The starting design was a nanobody (VHH) of 118 residues, modelled with its three CDR loops against the strands and adjoining loops of a DUF5640 domain-containing protein from an unclassified Oribacterium.

Target sequence, possibly a single domain of that protein: MEDLEGLWSIDEITSYRFKKNGTGALVLPEHSYSFTYTLEEDILEMDFEKEKLRDSTFKVSVVDGVMNLQCLDEFFENEFVLEKSED

Starting design: QVQLVETGGGLVQAGGSLRLSCATSGFTFRRANRGWYRQAPGKERELVASITSGGRANYADSVKGRFTISRDNAKNTISLEMNSLKPDDTAVYYCNIILPGARSDLNWGQGTQVTVSS

Folding the sequences together gives this model.
């Protein structure tokens, strides 16, 4: 089971915060979007509060402070790489 | 403010080609996946091509083999080369970054119109 807790940056202005209690936020310069998540083995499901954002399911791996997300509910094979930030 | 400016659209006959370009100002999206979307009248905006920060590209089935996405991280730009255009490709084309769980919620530019006549 992966440990996702912490702040993970995708770029200079975009980060994802995961908390152990199954909550988190997409953090942008002027907005944050809260979500809940479940993690079962290596399957991450994210459920955002705002109806404009969609739920997403990913296969997740974390190695040496790098989180890789492989989207499972897209017709594209989309992958995302996030790096652990200091909080 | 982040601004996305799409250029390169136009009117072209079926079988023709166009090259779209996307300039981003305000921020640099070095690690973000980026993509091209299109929206035909009365339809929802759809992702047609994506490219990772490392250069791996993915395409919707409807454009595979005809469209090519590329990125220039130094210039903070992406491009879409469109070949063998069909009337069904007629739409306004938009670029944006692609984020996990939030793909359709970011600021959008005005787009660039592509019209393919038979």
């Amino acid at each position: 089971m992966e440990d996702l807790e912490g702040l993970w940056s995708i770029d200079e202005i975009t980060s994802y915060r995961f908390k152990k209690n199954g909550t988190g936020a997409l953090v942008l310069p002027e907005h944050s979007y809260s979500f809940t998540y479940t993690l079962e083995e290596d399957i991450l499901e994210m459920d955002f509060e705002k109806e404009k954002l969609r739920d997403s399911t990913f296969k997740v791996s974390v190695v040496d402070g790098v989180m890789n997300l492989q989207c499972l509910d897209e017709f594209f094979e989309n992958e995302f790489v996030l790096e652990k930030s200091e909080d | 403010q982040v601004q996305l400016v799409e250029t390169g659209g136009g009117l072209v006959q079926a079988g023709g080609s166009l090259r779209l370009s996307c300039a981003t100002s305000g921020f640099t999206f070095r690690r973000a996946n980026r993509g091209w979307y299109r929206q035909a009248p009365g339809k929802e905006r759809e992702l047609v091509a994506s490219i990772t920060s490392g250069g791996r590209a993915n395409y919707a089935d409807s454009v595979k083999g005809r469209f090519t996405i590329s990125r220039d991280n130094a210039k903070n730009t992406i491009s879409l080369e469109m070949n063998s255009l069909k009337p069904d490709d007629t739409a306004v084309y938009y670029c944006n970054i692609i984020l996990p769980g939030a793909r359709s919620d970011l600021n959008w530019g005005q787009g660039t119109q592509v019209t393919v006549s038979s």

Structures and binding changes alike were computed from a prediction of each variant's interface, and none was measured. Residues were numbered sequentially along each chain, without an antibody scheme.

In the binder's CDR1, F27 and F29 rested on target I13, R31 formed a salt bridge with target E83, and N33 lay against target F80. CDR2 and the nearby framework met the target loop from F76 to N78. In CDR3, P100 sat among target I10, Y16, F58, L69 and F80. Each design was built on the best one so far, called the baseline, and compared with it.

The first design was T28->K/N58->W/L99->V. Binder T28 had grazed target E12, N58 had lain on target F76 and E77 with a hydrogen bond to the E77 backbone, and L99 had rested on target I10 and T14. With these mutations present, the binder's hold on the target was predicted to loosen, and they were dropped. The complex could not be modelled with confidence, so the loss could not be traced to any one mutation or contact.

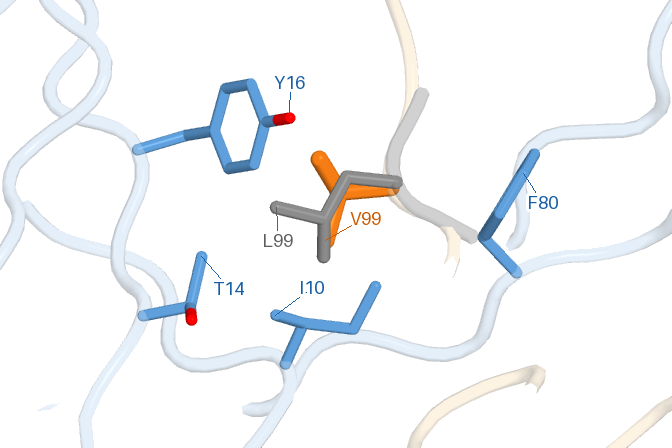
Binder L99->V beside target I10, T14, Y16 and F80, with the old side chain in gray, the new one in orange and target residues in blue. Here and below, any dashes link polar atoms that lie close in one sampled model; a bond that most other predictions lack is treated as absent in the text.

Next came R31->K/L99->Q/R103->N. Besides its salt bridge, binder R31 had hydrogen-bonded to target S9 and the I10 backbone. Binder L99 had contacted target I10 and T14, and R103 had sat against the similarly charged target R54. When binding was computed, the set neither helped nor hurt, and it was not kept. K31 retained the salt bridge to target E83 and met D11, while it and binder R30 gained backbone hydrogen bonds to target E12. Q99 hydrogen-bonded to target T14, and N103 had no lasting contact. Lysine probably covered for arginine by preserving the charge.

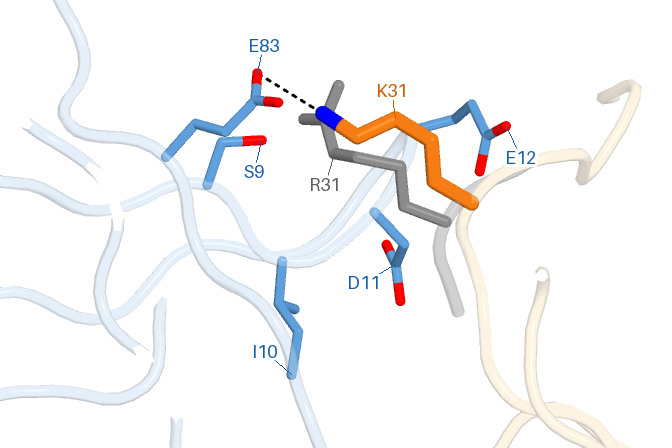
Binder R31->K with target S9, I10, D11, E12 and E83.

R56->S shortened a CDR2 residue that had only brushed target E77 and E79. Considered alone, it tended to leave predicted binding unchanged, and the baseline stood. Serine made no stable contact, suggesting that the arginine had gained little from those nearby acids.

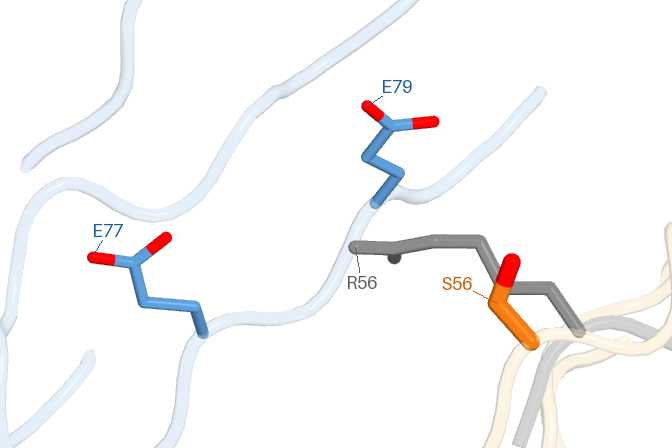
Binder R56->S near target E77 and E79.

A32->Y enlarged a CDR1 residue that had scarcely reached target I10 and D11. Upon this mutation, the complex was predicted to form about as readily, so the baseline kept alanine. The tyrosine lay against target I10, D11 and T14 and hydrogen-bonded to the last two. However, binder R31 lost its bond to target S9 and binder L99 left target I10, which may have offset the gains.

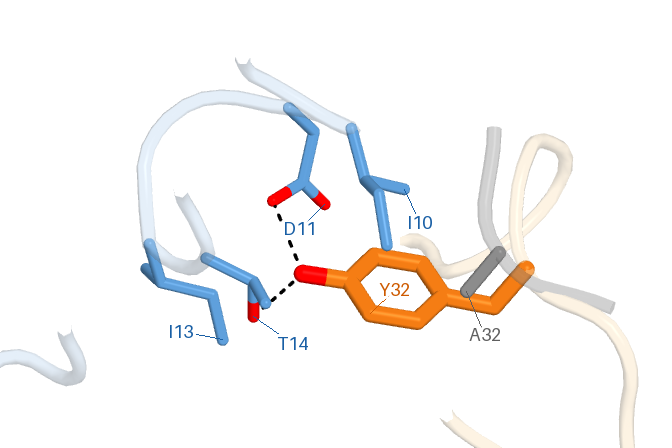
Binder A32->Y with target I10, D11, I13 and T14.

G101->D changed a CDR3 glycine that had skimmed target F48, L53, R54, S56 and F58. Computationally, this binder bound unfavorably compared with the baseline and was set aside. No reliable placement emerged. A charged group may have been costly beside so many nonpolar side chains, or the loop may have needed glycine's small size and backbone freedom.

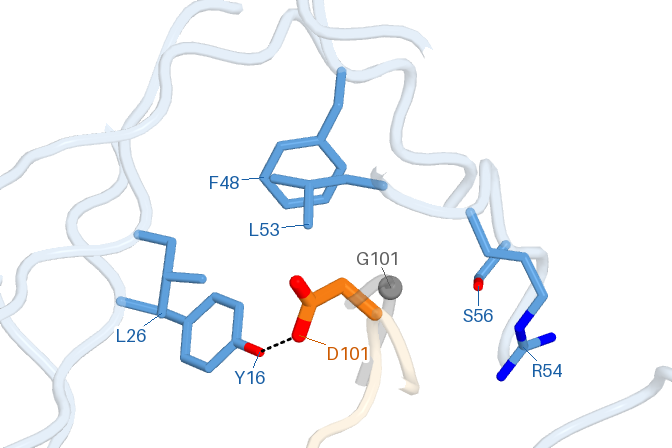
Binder G101->D with target Y16, L26, F48, L53, R54 and S56.

N58->R replaced the CDR2 asparagine that had rested on target F76 and E77 and bonded to the E77 backbone. With arginine present, the binder's grip was expected to hold steady, and the mutation was not adopted. R58 only grazed target F76, E77 and N78, while binder L106 gained contact with target L26 and Y33. Either the asparagine's bond was dispensable or the new packing made up for it.

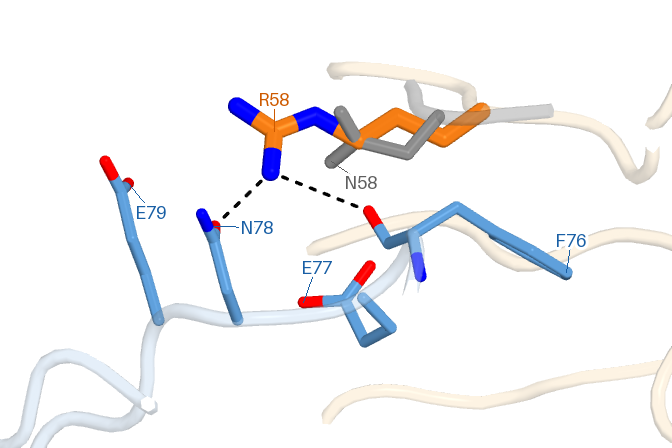
Binder N58->R beside target F76, E77, N78 and E79.

In F27->Y/N33->L/R103->F, the old F27 had touched target I13, N33 had met target F80 and bonded to the E79 backbone, and R103 had lain against target R54. Binding was evaluated in the model, where the trio neither helped nor hurt, leaving the baseline in place. Y27 covered target E12 and I13, L33 contacted target N78 and F80 without the hydrogen bond, and F103 stayed on target R54. One repulsion was gone, but binder D105 now approached target E51, so the gains and losses may have balanced.

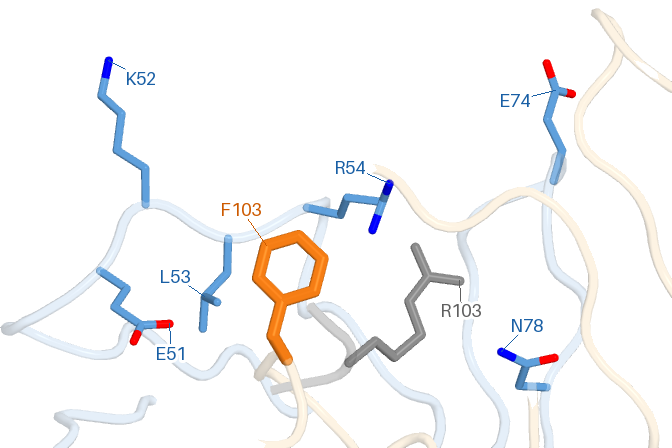
Binder R103->F with target E51, K52, L53, R54, E74 and N78.

I98->P/L99->D/R103->Y altered three CDR3 residues. I98 had leaned on target F80, L99 on target I10 and T14, and R103 on target R54. Taken together, these mutations tended to worsen predicted binding and were discarded. The pose was too uncertain to read. Proline could have distorted the loop, and aspartate could have been unwelcome beside target I10, but neither effect was isolated.

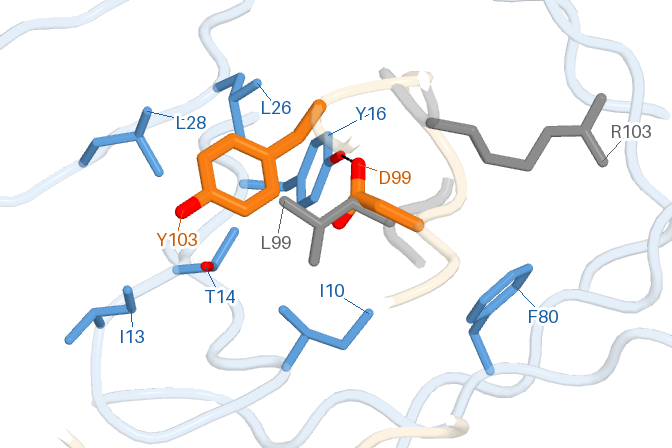
Binder L99->D/R103->Y with target I10, I13, T14, Y16, L26, L28 and F80.

L99->Y changed only the leucine that had lain on target I10 and T14. Upon this swap, the modelled complex formed about as readily, and leucine stayed. Tyrosine kept only the contact with target T14, which suggested that the position had room for a ring and did not depend on reaching target I10.

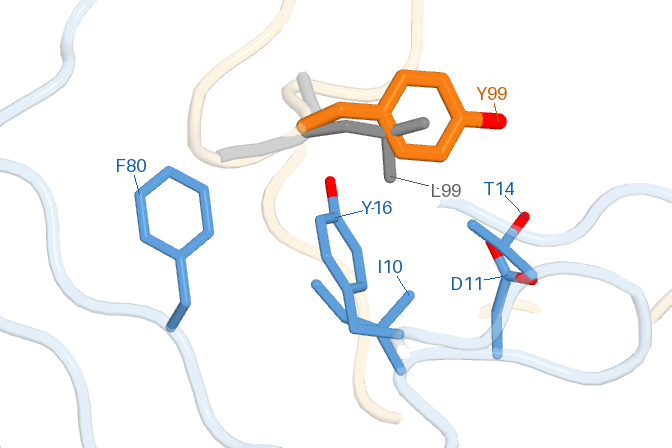
Binder L99->Y with target I10, D11, T14, Y16 and F80.

R31->Y/N33->T/L99->F replaced the binder's partners for target S9, I10 and E83 (R31), target E79 and F80 (N33), and target I10 and T14 (L99). Computationally, it bound less favorably than the baseline and was dropped. It gave no trustworthy pose. Since position 99 had already accepted a ring, the CDR1 mutations were the likelier cause, perhaps through loss of the positive charge facing target E83.

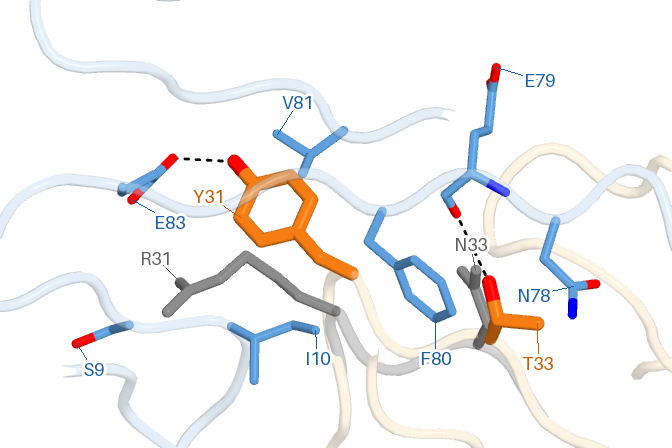
Binder R31->Y/N33->T with target S9, I10, N78, E79, F80, V81 and E83.

F29->I removed a CDR1 ring that had covered target D11 and I13. With isoleucine there, the binder's hold was predicted to stay about the same, and the baseline was unchanged. I29 reached only target D11, and binder R31 lost its bond to target S9 and its packing against I10. Those contacts apparently mattered little here.

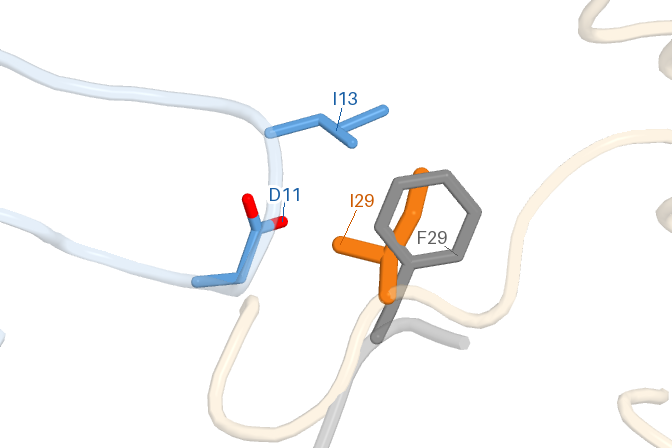
Binder F29->I beside target D11 and I13.

Y59->W enlarged a CDR2 residue at the edge of target F76. When binding was computed, the mutation neither helped nor hurt and was left out. Tryptophan touched target F76 just as lightly, so the position seemed peripheral.

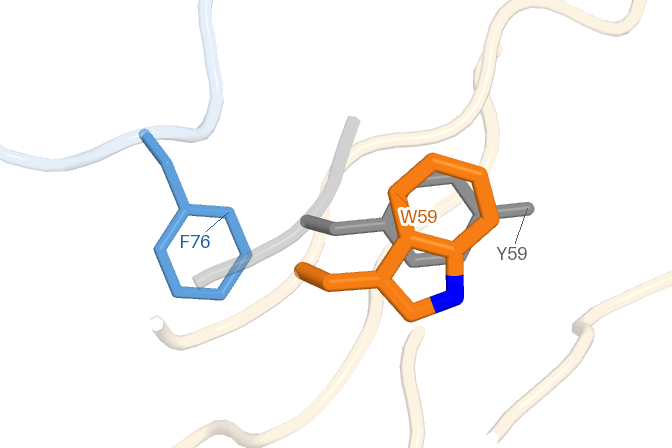
Binder Y59->W beside target F76.

R56->E reversed the charge of the residue that had brushed target E77 and E79. This reversal tended to leave predicted binding alone and was not carried forward. Like serine before it, glutamate found no steady partner, and it probably stayed far enough from the target's acids to escape repulsion.

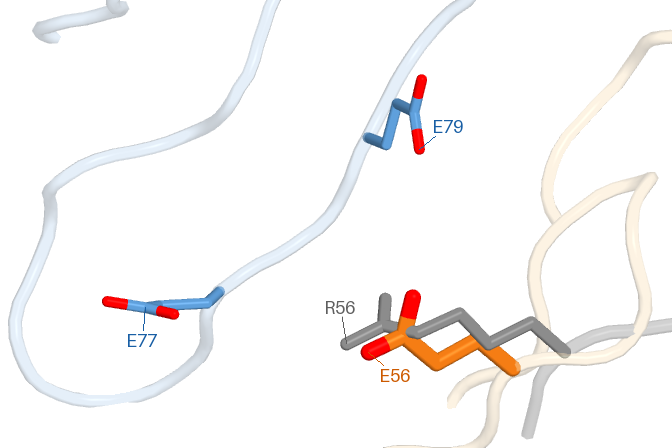
Binder R56->E near target E77 and E79.

R31->W/N33->M/P100->V spanned two loops. Binder R31 had engaged target S9, I10 and E83, and N33 had engaged target E79 and F80. P100 had nestled among target I10, Y16, F58, L69 and F80, with a backbone hydrogen bond to Y16. Upon these mutations, the complex was predicted to form less readily, and the design was rejected. No dependable structure resulted. Losing either the salt bridge or proline's fit in the hydrophobic cluster was a plausible cause, but the three mutations could not be separated.

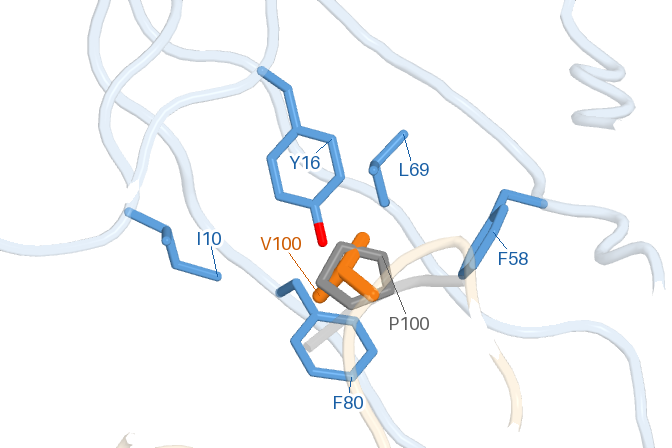
Binder P100->V among target I10, Y16, F58, L69 and F80.

R30->K/R31->Y/N33->T stayed within CDR1. R30 had held no stable contact, whereas R31 had bonded to target S9, I10 and E83, and N33 to the target's E79 backbone. Computationally, this binder compared unfavorably with the baseline and was not kept. Its placement was uncertain. R31->Y/N33->T had now fared poorly with two different companions, which implicated the pair without singling out either member.

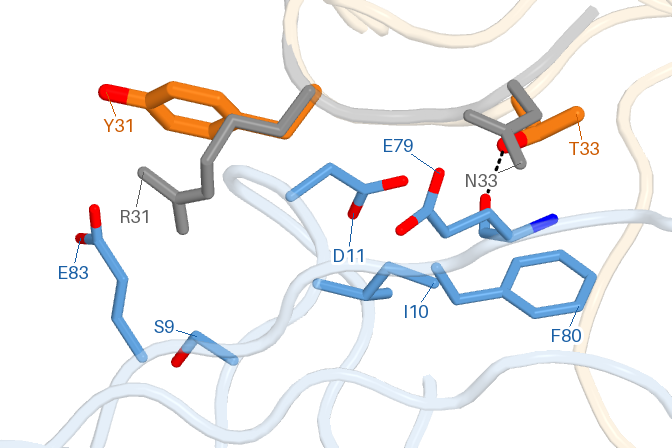
Binder R31->Y/N33->T with target S9, I10, D11, E79, F80 and E83.

A32->Y/S104->D/D105->S changed three residues with only glancing contacts: A32 with target I10 and D11, S104 with target K52, and D105 with target Y33 and L53. Provided all three were present, the binder's hold was predicted to tighten, and this design became the baseline. Y32 again lay on target I10, D11 and T14 and hydrogen-bonded to D11 and T14. D104 grazed target K52 and L53, and S105 had no steady partner. Binder F29 left target I13, while R31 lost its bond to target S9 and its packing on E83 but kept the salt bridge.

Because A32->Y alone had made no clear difference, the gain seemed to require something from the CDR3 mutations, with or without the tyrosine. Moving the negative charge toward target K52 may have helped, although the contacts were too faint to establish that.

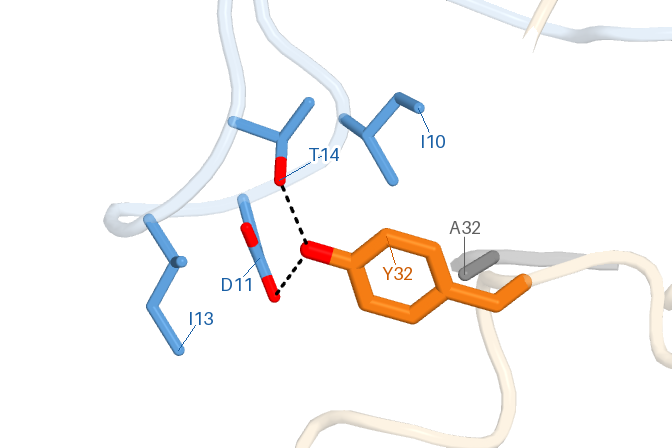
Binder A32->Y with target I10, D11, I13 and T14.

R31->T was made on the new baseline, where R31 had lain on target I10, bonded to its backbone and paired with target E83. Evaluated in the model, the mutation hurt binding, so arginine stayed. T31 contacted only target D11. Binder Y32 lost its packing on target I10 and T14, although binder L99 and P100 gained contact with I10. This design isolated position 31. Together with the earlier tolerance of lysine, it suggested that a long, positive side chain was needed to reach target E83.

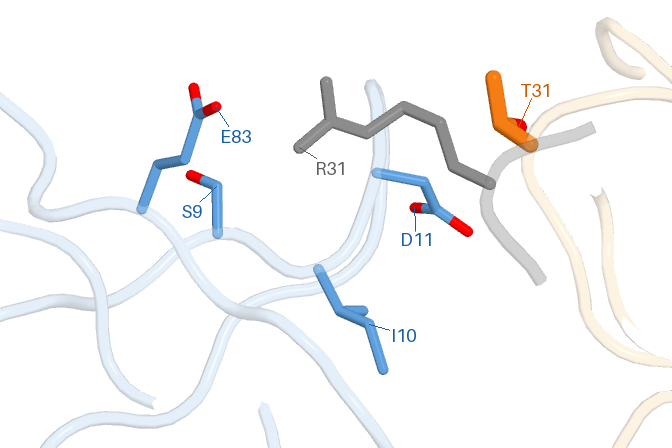
Binder R31->T with target S9, I10, D11 and E83.

In R31->F/N58->F/I98->D, the old R31 had held target I10 and E83, N58 had touched target F76 and bonded to the E77 backbone, and I98 had rested on target F80. Considered as a set, these mutations greatly worsened predicted binding and were discarded. No credible pose was found. The design removed the charge facing target E83 and put an acid where a nonpolar residue had met target F80. Both could have contributed, but their shares were unknown.

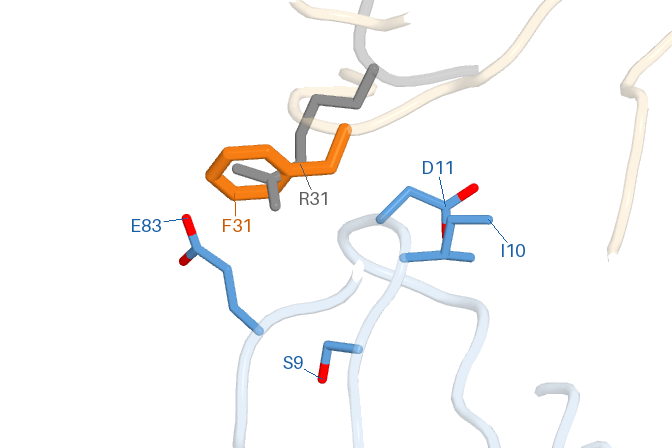
Binder R31->F with target S9, I10, D11 and E83.

R34->M replaced a CDR1 arginine that had made no lasting contact with the target. Upon this mutation, the complex was predicted to form far more readily, and the design became the baseline. Methionine made no lasting contact either, but binder T28 gained a backbone hydrogen bond to target D11, and binder A102 settled against target F48. Direct contacts therefore did not explain the gain. This position usually points into the nanobody's core, where an uncharged methionine may have supported the loops better than arginine.

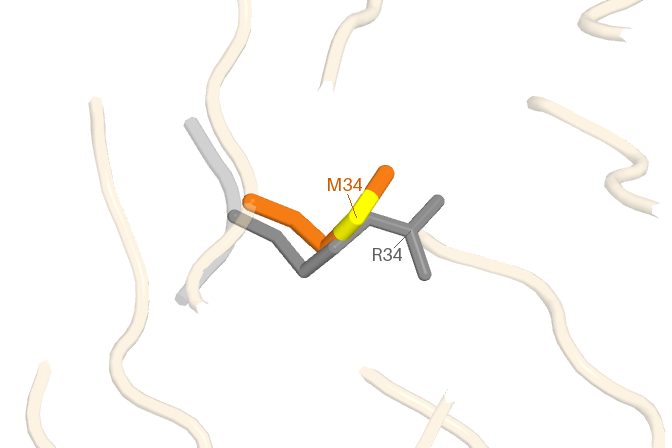
Binder R34->M, with no target residue close enough to be drawn.

The best design overall carried A32->Y/R34->M/S104->D/D105->S. It was predicted to bind far better than the starting design, with moderate confidence in the modelled interface.

Final design: QVQLVETGGGLVQAGGSLRLSCATSGFTFRRYNMGWYRQAPGKERELVASITSGGRANYADSVKGRFTISRDNAKNTISLEMNSLKPDDTAVYYCNIILPGARDSLNWGQGTQVTVSS

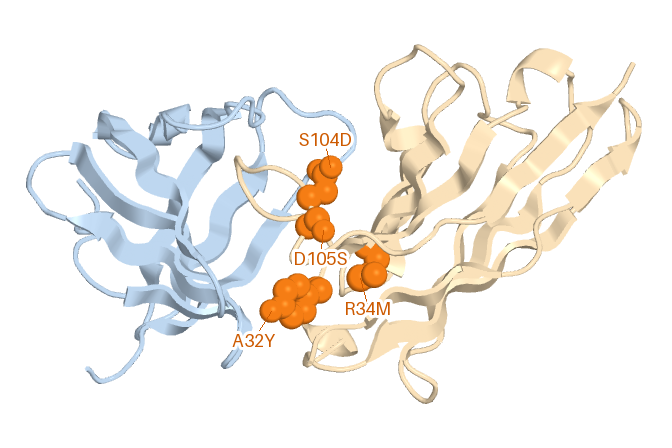
The whole final complex, with the target in pale blue, the binder in pale orange and side chains that differ from the start as orange spheres.

For this target, the predictions favored a binder that combined a charged CDR1 anchor with nonpolar CDR3 packing. The best-supported contact was a long, positive side chain at binder position 31 facing target E83. Beside it, binder Y32 supplied a ring and hydrogen bonds at target D11 and T14, though it brought no gain alone. In CDR3, the favored design kept I98 on target F80, P100 among target Y16, F58, L69 and F80, glycine at 101, and a small A102 on target F48. Binder N33 also met target F80, while L47, S50 and N58 surrounded target F76. Away from direct contact, methionine was strongly preferred to arginine at binder position 34, and D104 and S105 were favored as a set with Y32.

The predictions argued against shortening binder position 31 to threonine or placing aspartate at 101. Less directly, since these came only in combinations, they disfavored aromatic residues at 31, acids at 98 or 99, proline at 98 and valine at 100. The single mutations tried at binder positions 29, 56, 58, 59 and 99 changed predicted binding little, which made those the likeliest places to tolerate variation.